Fitting two helices to a charged face of an acyl-CoA synthetase

The chemical problem at this site was one of mixed character. Lysines, arginines and glutamates lay beside isoleucines, methionines and glycine-rich loops with exposed backbone, so a binder had to cover greasy patches without stranding a polar group. The target was mitochondrial acyl-CoA synthetase family member 2 from Ecdysozoa, possibly a single domain of it. All structures and outcomes here were computed predictions, and real binding may differ.

The target sequence: MNEYGAVKIVGRIKDMIIRGGENIYPLEVENFLNTHPSVLEVHICGVPDKRMGEEACAWICLKEDAELTEEEVKEFCKGKISHYKIPRYVMFVKEFPKTQSGKIKKIEMTKIASEKLKL

The starting design, a minibinder of 66 residues: DRIEELELMKKISKQFFEKAIYFLIAFLNYDDEDDKEEKQEYYLLYIKYYILFINMNKNIKEFLNQ

Predicted complex (target, then binder):
């Protein structure tokens, strides 16, 4: 185990999503999705799911004048990350809920996404 | 099959309970008076996982009544 893993594990535990008994660490999926040329910023939250317990919901802000569909996002992930890590829901947004210090409020993201997706 | 689905539900319920307890302990042990936002986040995570645990137990009960 490298020293960088220990720091990431502590921060990622707070954000961890349990989907069908599998652990999803949003940072891993966020880092992967940030490699997409159309993606400006991405943050992933958990939303409730009756069968799986939780599902992953990706909040994606696209670069200026970029176009991207939910299906294209999922196809970009396919075969490159494990199937259970591919976000079930994708929301295209212009902003994210943040603290005054600029930290992402993932619990608020879950609340907003759950209401919008009627979960 | 029905047995596999029930066992998965039980596994998920157990995982949610364990996370709820983890964050409750983190909240109770958090003593940085200058970072009340972080302390509150641990409490909210405890509440989140406790609700997920309760809801999964309701799903298990509903499944057993089918």
């Amino acid at each position: 185990m490298n020293e960088y893993g220990a720091v990431k594990i502590v921060g990622r535990i707070k954000d961890m999503i349990i989907r069908g008994g599998e652990n999803i660490y949003p940072l891993e999926v966020e880092n992967f999705l940030n490699t997409h040329p159309s993606v400006l910023e991405v943050h992933i939250c958990g939303v409730p799911d009756k069968r799986m317990g939780e599902e992953a919901c990706a909040w994606i802000c696209l670069k200026e004048d970029a176009e991207l569909t939910e299906e294209e996002v999922k196809e970009f992930c396919k075969g490159k990350i494990s199937h259970y890590k591919i976000p079930r829901y994708v929301m295209f947004v212009k902003e994210f809920p943040k603290t005054q210090s600029g930290k992402i409020k993932k619990i608020e993201m879950t609340k907003i996404a759950s209401e919008k997706l009627k979960l | 099959d029905r047995i596999e689905e029930l066992e998965l539900m039980k596994k998920i319920s157990k995982q949610f309970f364990e996370k709820a307890i983890y964050f409750l302990i983190a909240f109770l042990n958090y003593d940085d008076e200058d970072d009340k936002e972080e302390k509150q986040e641990y409490y909210l995570l405890y509440i989140k996982y406790y609700i997920l645990f309760i809801n999964m137990n309701k799903n298990i009960k509903e499944f057993l009544n089918q």

The binder laid two helices against the target. The first covered the target's Ile18 and neighbouring loops, while the second ran from its Lys14 and Ile107, past Glu54, to Lys50. Each swap was made on the best design so far, the working design, and judged against it.

The first design swapped the binder's Glu37 to Arg, and the modelled interface deteriorated sharply. Glutamate had only grazed the target's Thr99, and arginine merely brushed Thr99 and Gln100. Those contacts did not explain the loss, though a positive charge may have been unwelcome near the target's lysine-rich loop.

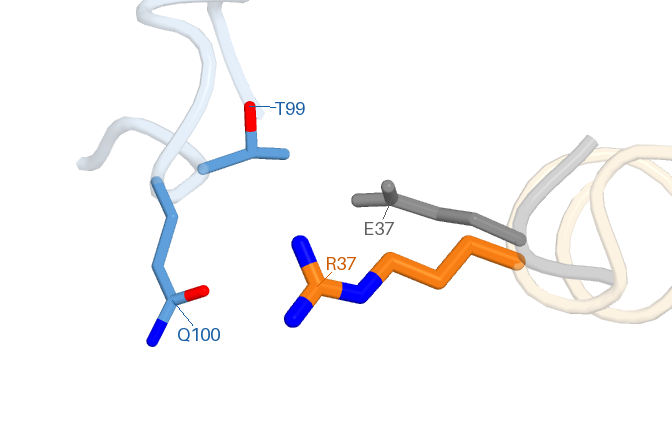
Glu37 to Arg beside Thr99 and Gln100, with the old side chain gray, the new one orange and the target's residues blue. Dashes in these pictures mark polar contacts in a single prediction; only those that persist from model to model count as bonds in the text.

Swapping Leu8 to Glu together with Phe16 to Tyr was expected to hurt badly. In the first helix, Leu8 had skimmed the target's Gly20 and Gly21, and Phe16 had rested against its Ile18, Gly53 and Glu54. Now the binder could not be placed reliably. Both swaps added polarity to nonpolar side chains, and either could have been responsible.

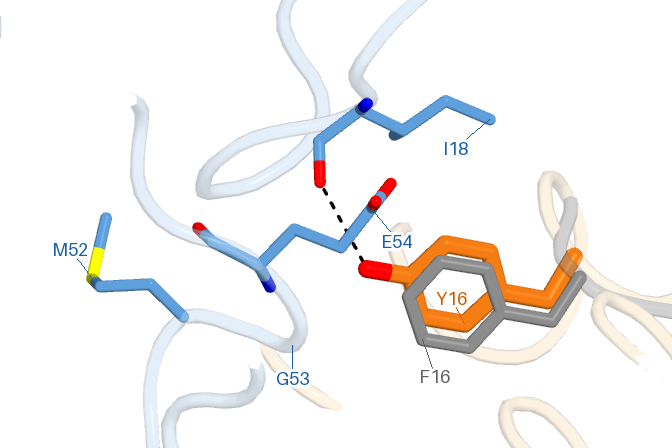
Phe16 to Tyr, with the target's Ile18, Met52, Gly53 and Glu54.

With Asn59 to Gln, late in the second helix, the modelled interface deteriorated. The longer amide still touched the target's Lys50 but lost the hydrogen bond to its backbone. The binder's Glu62 also lost its salt bridge to that lysine, and its Ile12 left the target's Met52, so the cost may have been spread out.

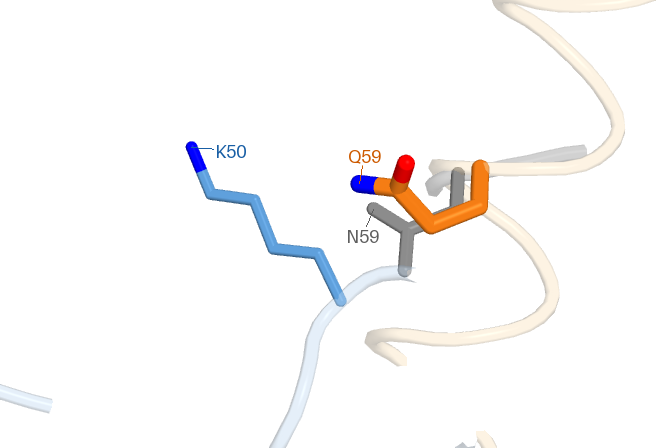
Asn59 to Gln, with the target's Lys50.

Ile12 to Glu was expected to do severe harm. The isoleucine had nestled against the target's Gly20 and Met52, and with glutamate no dependable binding arrangement emerged. A carboxylate there would probably have had to shed water with little in return.

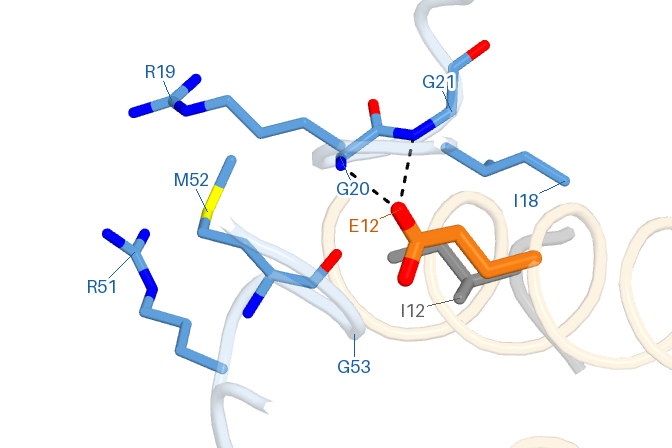
Ile12 to Glu, with the target loops around Gly20 and Met52.

The next design combined Leu8 to Phe with Gln15 to Lys, and the modelled interface improved. The ring lay against the target's Gly20, Arg51 and Met52, where leucine had made only glancing contact. Lysine preserved glutamine's packing on the target's Ile18 and Gly21 and its hydrogen bond to the Gly21 backbone, and the binder's Lys11 gained a salt bridge to the target's Glu22. Neither swap could claim the credit alone, and both entered the working design.

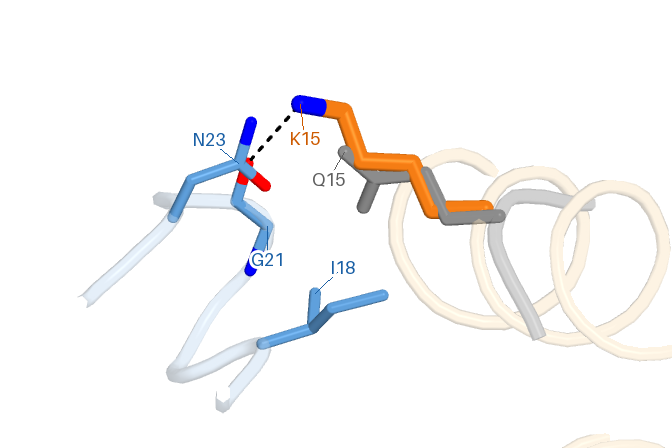
Gln15 to Lys, with the target's Ile18, Gly21 and Asn23.

When Glu41 was swapped to Ser, the modelled interface deteriorated greatly. From the second helix, glutamate had lain against the target's Lys14 and paired with its charge. Serine, short and neutral, barely reached the target's Ile13. The binder shifted, loosening its Phe8 and Lys11 from the target's Gly20 to Glu22 stretch, which suggested that Glu41 had helped hold it in register.

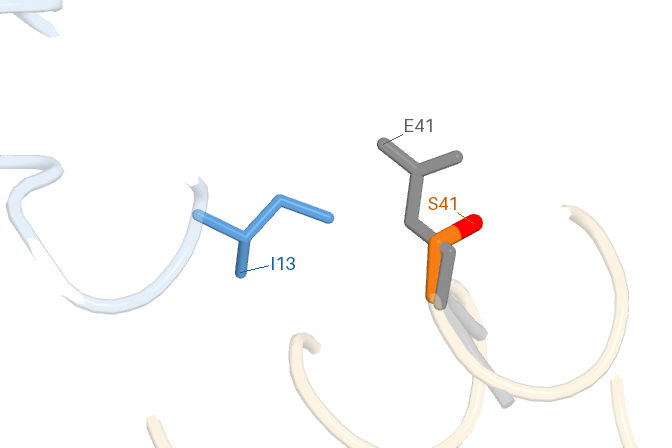
Glu41 to Ser near the target's Ile13, with the old binder laid onto the new pose.

Phe16 to Trp was likewise expected to hurt a great deal. The larger ring kept contact with the target's Gly53 but lost Ile18 and Glu54. New hydrogen bonds formed elsewhere, but the binder's Leu52 and Asn59 came away from the target's Glu54 and Lys50. The indole seemed too bulky for the space that phenylalanine had filled.

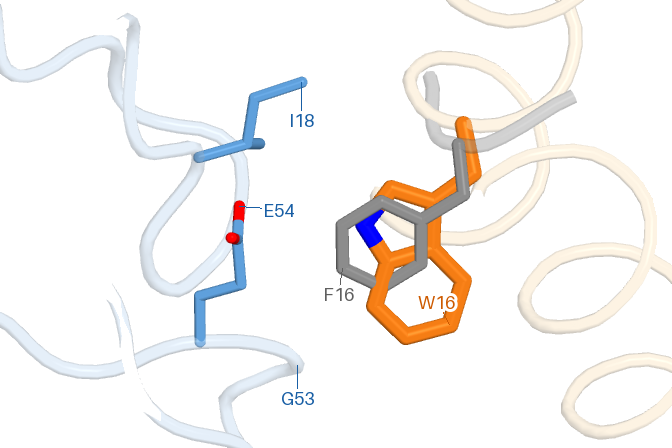
Phe16 to Trp, with the target's Ile18, Gly53 and Glu54.

Lys48 to Tyr, in the middle of the second helix, was expected to help. Lysine had offered a salt bridge to the target's Glu54. Tyrosine hydrogen-bonded to that glutamate instead and packed among the target's Pro48, Glu54, Ile107 and Thr110, while the binder's Tyr49 also engaged Glu54. A ring that covered nonpolar surface and still satisfied the carboxylate apparently outweighed the ion pair and a few contacts lost elsewhere. Tyr48 joined the working design.

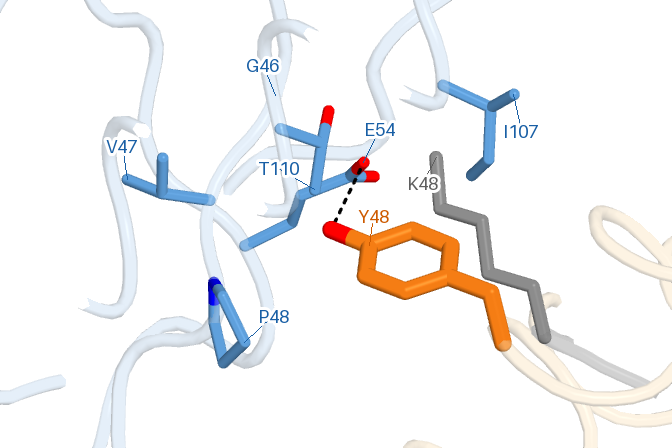
Lys48 to Tyr, with target residues including Pro48, Glu54, Ile107 and Thr110.

On this background, Asn59 to Gln left the modelled interface about level. Glutamine gave up asparagine's hydrogen bond to the side chain of the target's Lys50, but this time held the backbone bond and packed against the residue. The binder's Glu62 again lost its salt bridge. The swap's effect evidently depended on its surroundings, and Asn59 stayed.

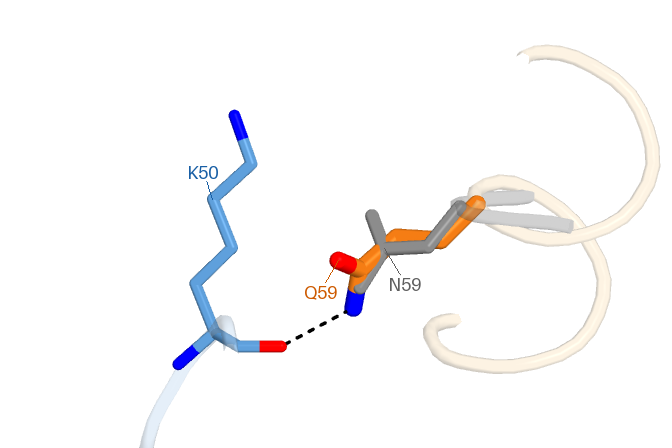
Asn59 to Gln, with the target's Lys50.

Pairing Leu44 to Ile with Tyr49 to Arg made the modelled interface deteriorate markedly. Isoleucine still met the target's Ile107. Arginine kept tyrosine's hydrogen bond to the target's Met16 backbone but lost both the bond and the packing with Glu54, despite its complementary charge. The binder's Tyr48 also slipped off the target's Pro48 and stopped packing on Glu54. Disruption of the adjacent tyrosines was a plausible cause, though the swaps were not separated.

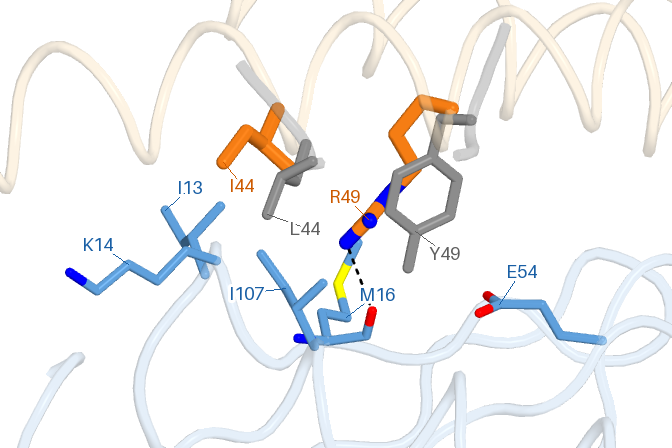
Tyr49 to Arg and Leu44 to Ile, with target residues including Met16, Glu54 and Ile107.

Asn59 to Val was expected to make little difference. Valine could only lean on the target's Lys50, where asparagine had hydrogen-bonded to backbone and side chain, so those bonds appeared dispensable here. The working design kept asparagine.

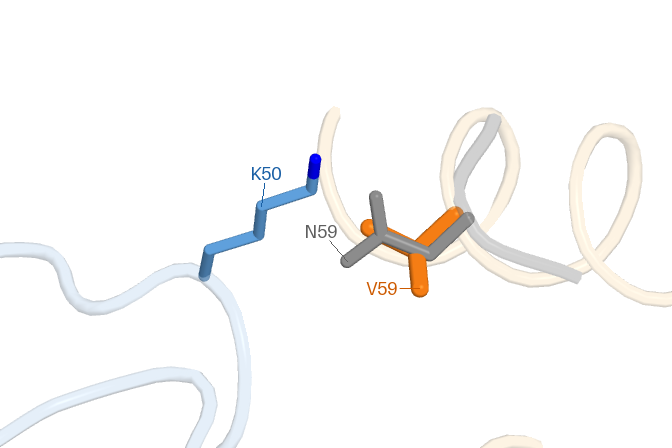
Asn59 to Val, with the target's Lys50.

A steep deterioration of the modelled interface followed Phe16 to Tyr combined with Glu41 to Tyr. Tyr16 retained phenylalanine's packing and added hydrogen bonds to the target's backbone at Ile18 and Glu54. Tyr41 traded the salt bridge with the target's Lys14 for contact with Ile107, which the binder's Leu44 lost, and Tyr48 gave up some packing too. The blame could not be divided, but the added hydrogen bonds did not save the design.

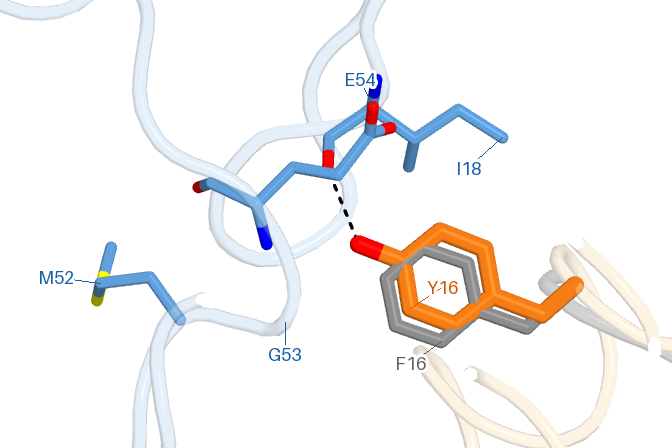
Phe16 to Tyr, with the target's Ile18, Met52, Gly53 and Glu54.

Lys11 to Val neither helped nor hurt appreciably in the prediction. Lysine had touched the target's Gly21, while valine made no lasting contact, suggesting that this first-helix position contributed little. The swap was not kept.

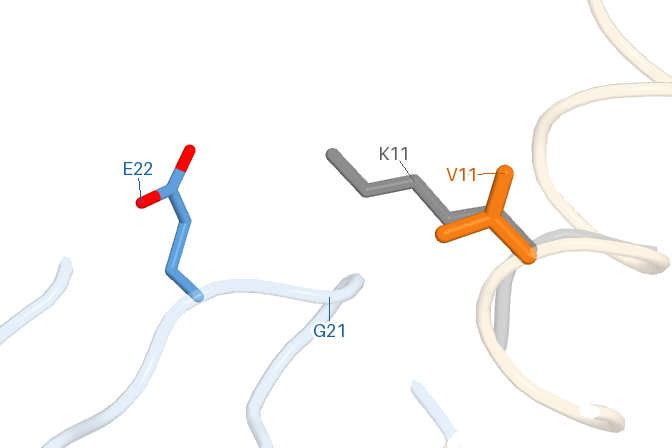
Lys11 to Val, with the target's Gly21 and Glu22.

With Phe23 to Val, further along that helix, the modelled interface improved. The ring had lain on the target's Lys14, whereas valine had no steady partner. New hydrogen bonds appeared elsewhere, from the binder's Lys15 to the target's Asn23, and from its Lys19 and Glu37 to the target's backbone at Ile13 and Gln100 respectively. Removing bulk may have let the helices settle more favorably. Val23 was carried forward.

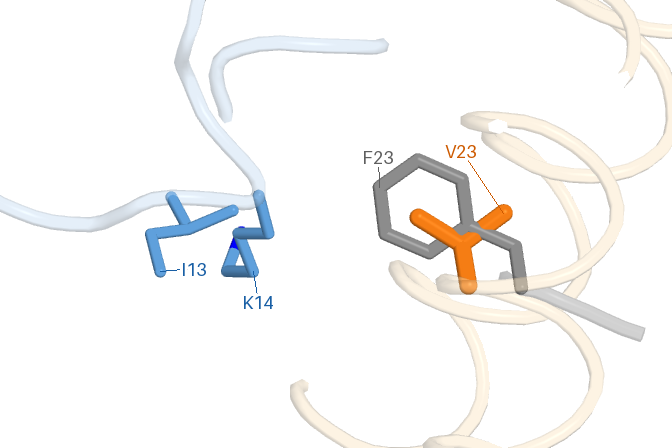
Phe23 to Val, with the target's Ile13 and Lys14.

Lys15 to Arg left the modelled interface essentially unchanged. Arginine kept the packing on the target's Ile18 and the hydrogen bonds to Asn23 and the Gly21 backbone, although packing on Gly21 faded. Either long, positive donor seemed adequate, and lysine remained.

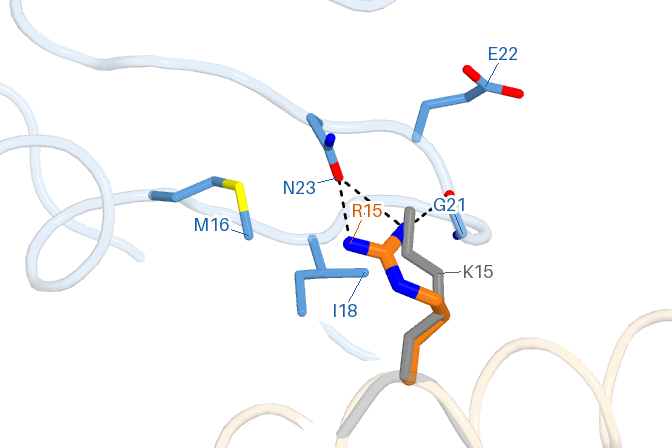
Lys15 to Arg, with target residues including Ile18, Gly21 and Asn23.

Asp35 to Glu together with Leu52 to Tyr was expected to hurt. In the binder's connecting loop, either acid paired with the target's Lys103. Tyr52 kept leucine's contact with the target's Pro48 and added a hydrogen bond to the Gly53 backbone, but the binder's Tyr48 lost its hold on Pro48 and its bond to Glu54. The new ring may have crowded its neighbour, though neither swap was tested alone.

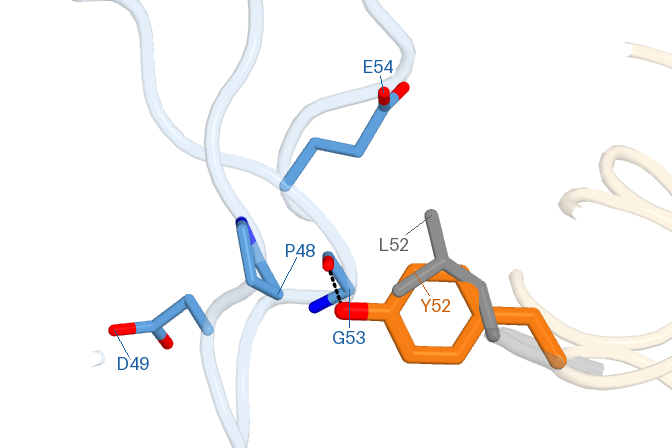
Leu52 to Tyr, with the target's Pro48, Asp49, Gly53 and Glu54.

For Tyr22 to Leu, no clear change was expected. Leucine gave up tyrosine's contact with the target's Ile13, and the binder's Glu41 and Leu45 lost their respective links to the target's Lys14 and Ile107. That this cost so little cautioned against explaining Glu41 by its salt bridge alone. Tyr22 stayed.

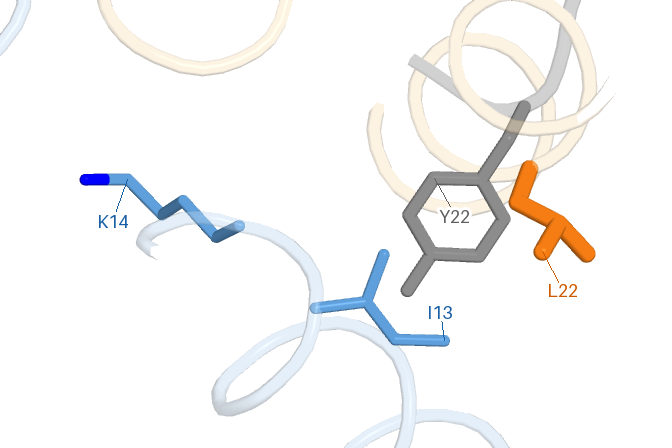
Tyr22 to Leu, with the target's Ile13 and Lys14.

The modelled interface also held steady with Glu37 to Ala. Alanine still touched the target's Thr99 but dropped the hydrogen bond to the Gln100 backbone, while the binder's Glu41 found the target's Lys106 backbone. The acid thus looked optional, and the earlier damage probably came from arginine's charge or bulk. Glu37 was retained.

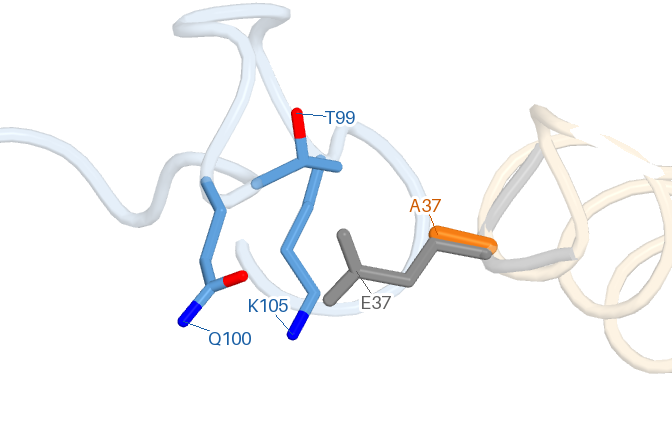
Glu37 to Ala, with the target's Thr99, Gln100 and Lys105.

Returning Phe8 to Leu was expected to have little effect. Leucine only grazed the target's Gly20, leaving Arg51 and Met52, and the binder's Glu5 and Ile12 lost their respective contacts with those residues. The ring was therefore not essential by this stage, despite its broader coverage, but the working design kept it.

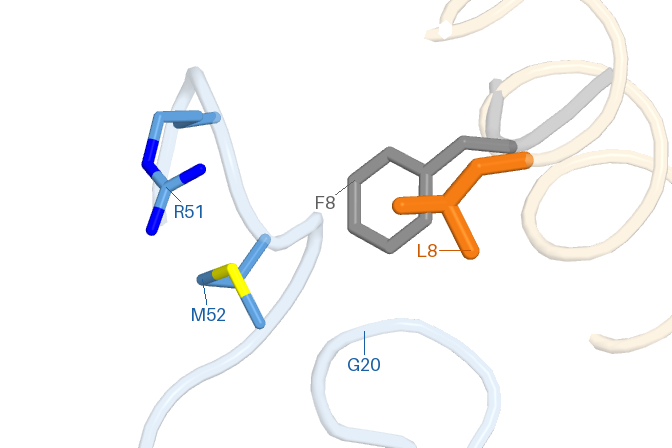
Phe8 to Leu, with the target's Gly20, Arg51 and Met52.

The best design overall carried Leu8 to Phe, Gln15 to Lys, Phe23 to Val and Lys48 to Tyr. Its interface was predicted with confidence and was far better than the starting one.

Its sequence: DRIEELEFMKKISKKFFEKAIYVLIAFLNYDDEDDKEEKQEYYLLYIYYYILFINMNKNIKEFLNQ

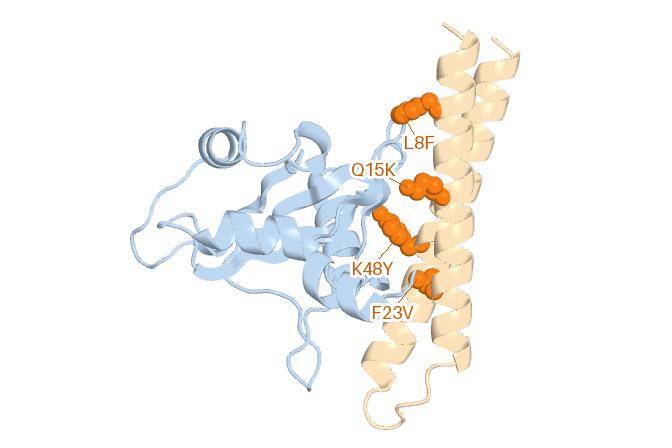
The final complex, with the target pale blue, the binder pale orange and the side chains that differ from the start as orange spheres.

For this target, the predictions favored a nonpolar core on the binder's first helix, with Ile12 against the target's Gly20 and Met52, and Phe16 over its Ile18 and Gly53. Beside that core, lysine or arginine at binder position 15 could reach the target's Gly21 backbone and Asn23, and valine was preferred to phenylalanine at 23. On the second helix, they favored Glu41 facing the target's Lys14, and Tyr48 covering the target's Pro48 and Ile107 while bonding to Glu54, probably supported by the binder's Tyr49. Binder positions 8, 11, 22 and 59 allowed some latitude in the later designs.

The predictions argued against an acid at binder position 12, tryptophan at 16, arginine at 37 and serine at 41. Less certainly, since these came in paired swaps, they discouraged tyrosine at 16 and changes that disturbed the seating of Tyr48. Overall, they favored side chains sized to the available space over those that simply added contacts.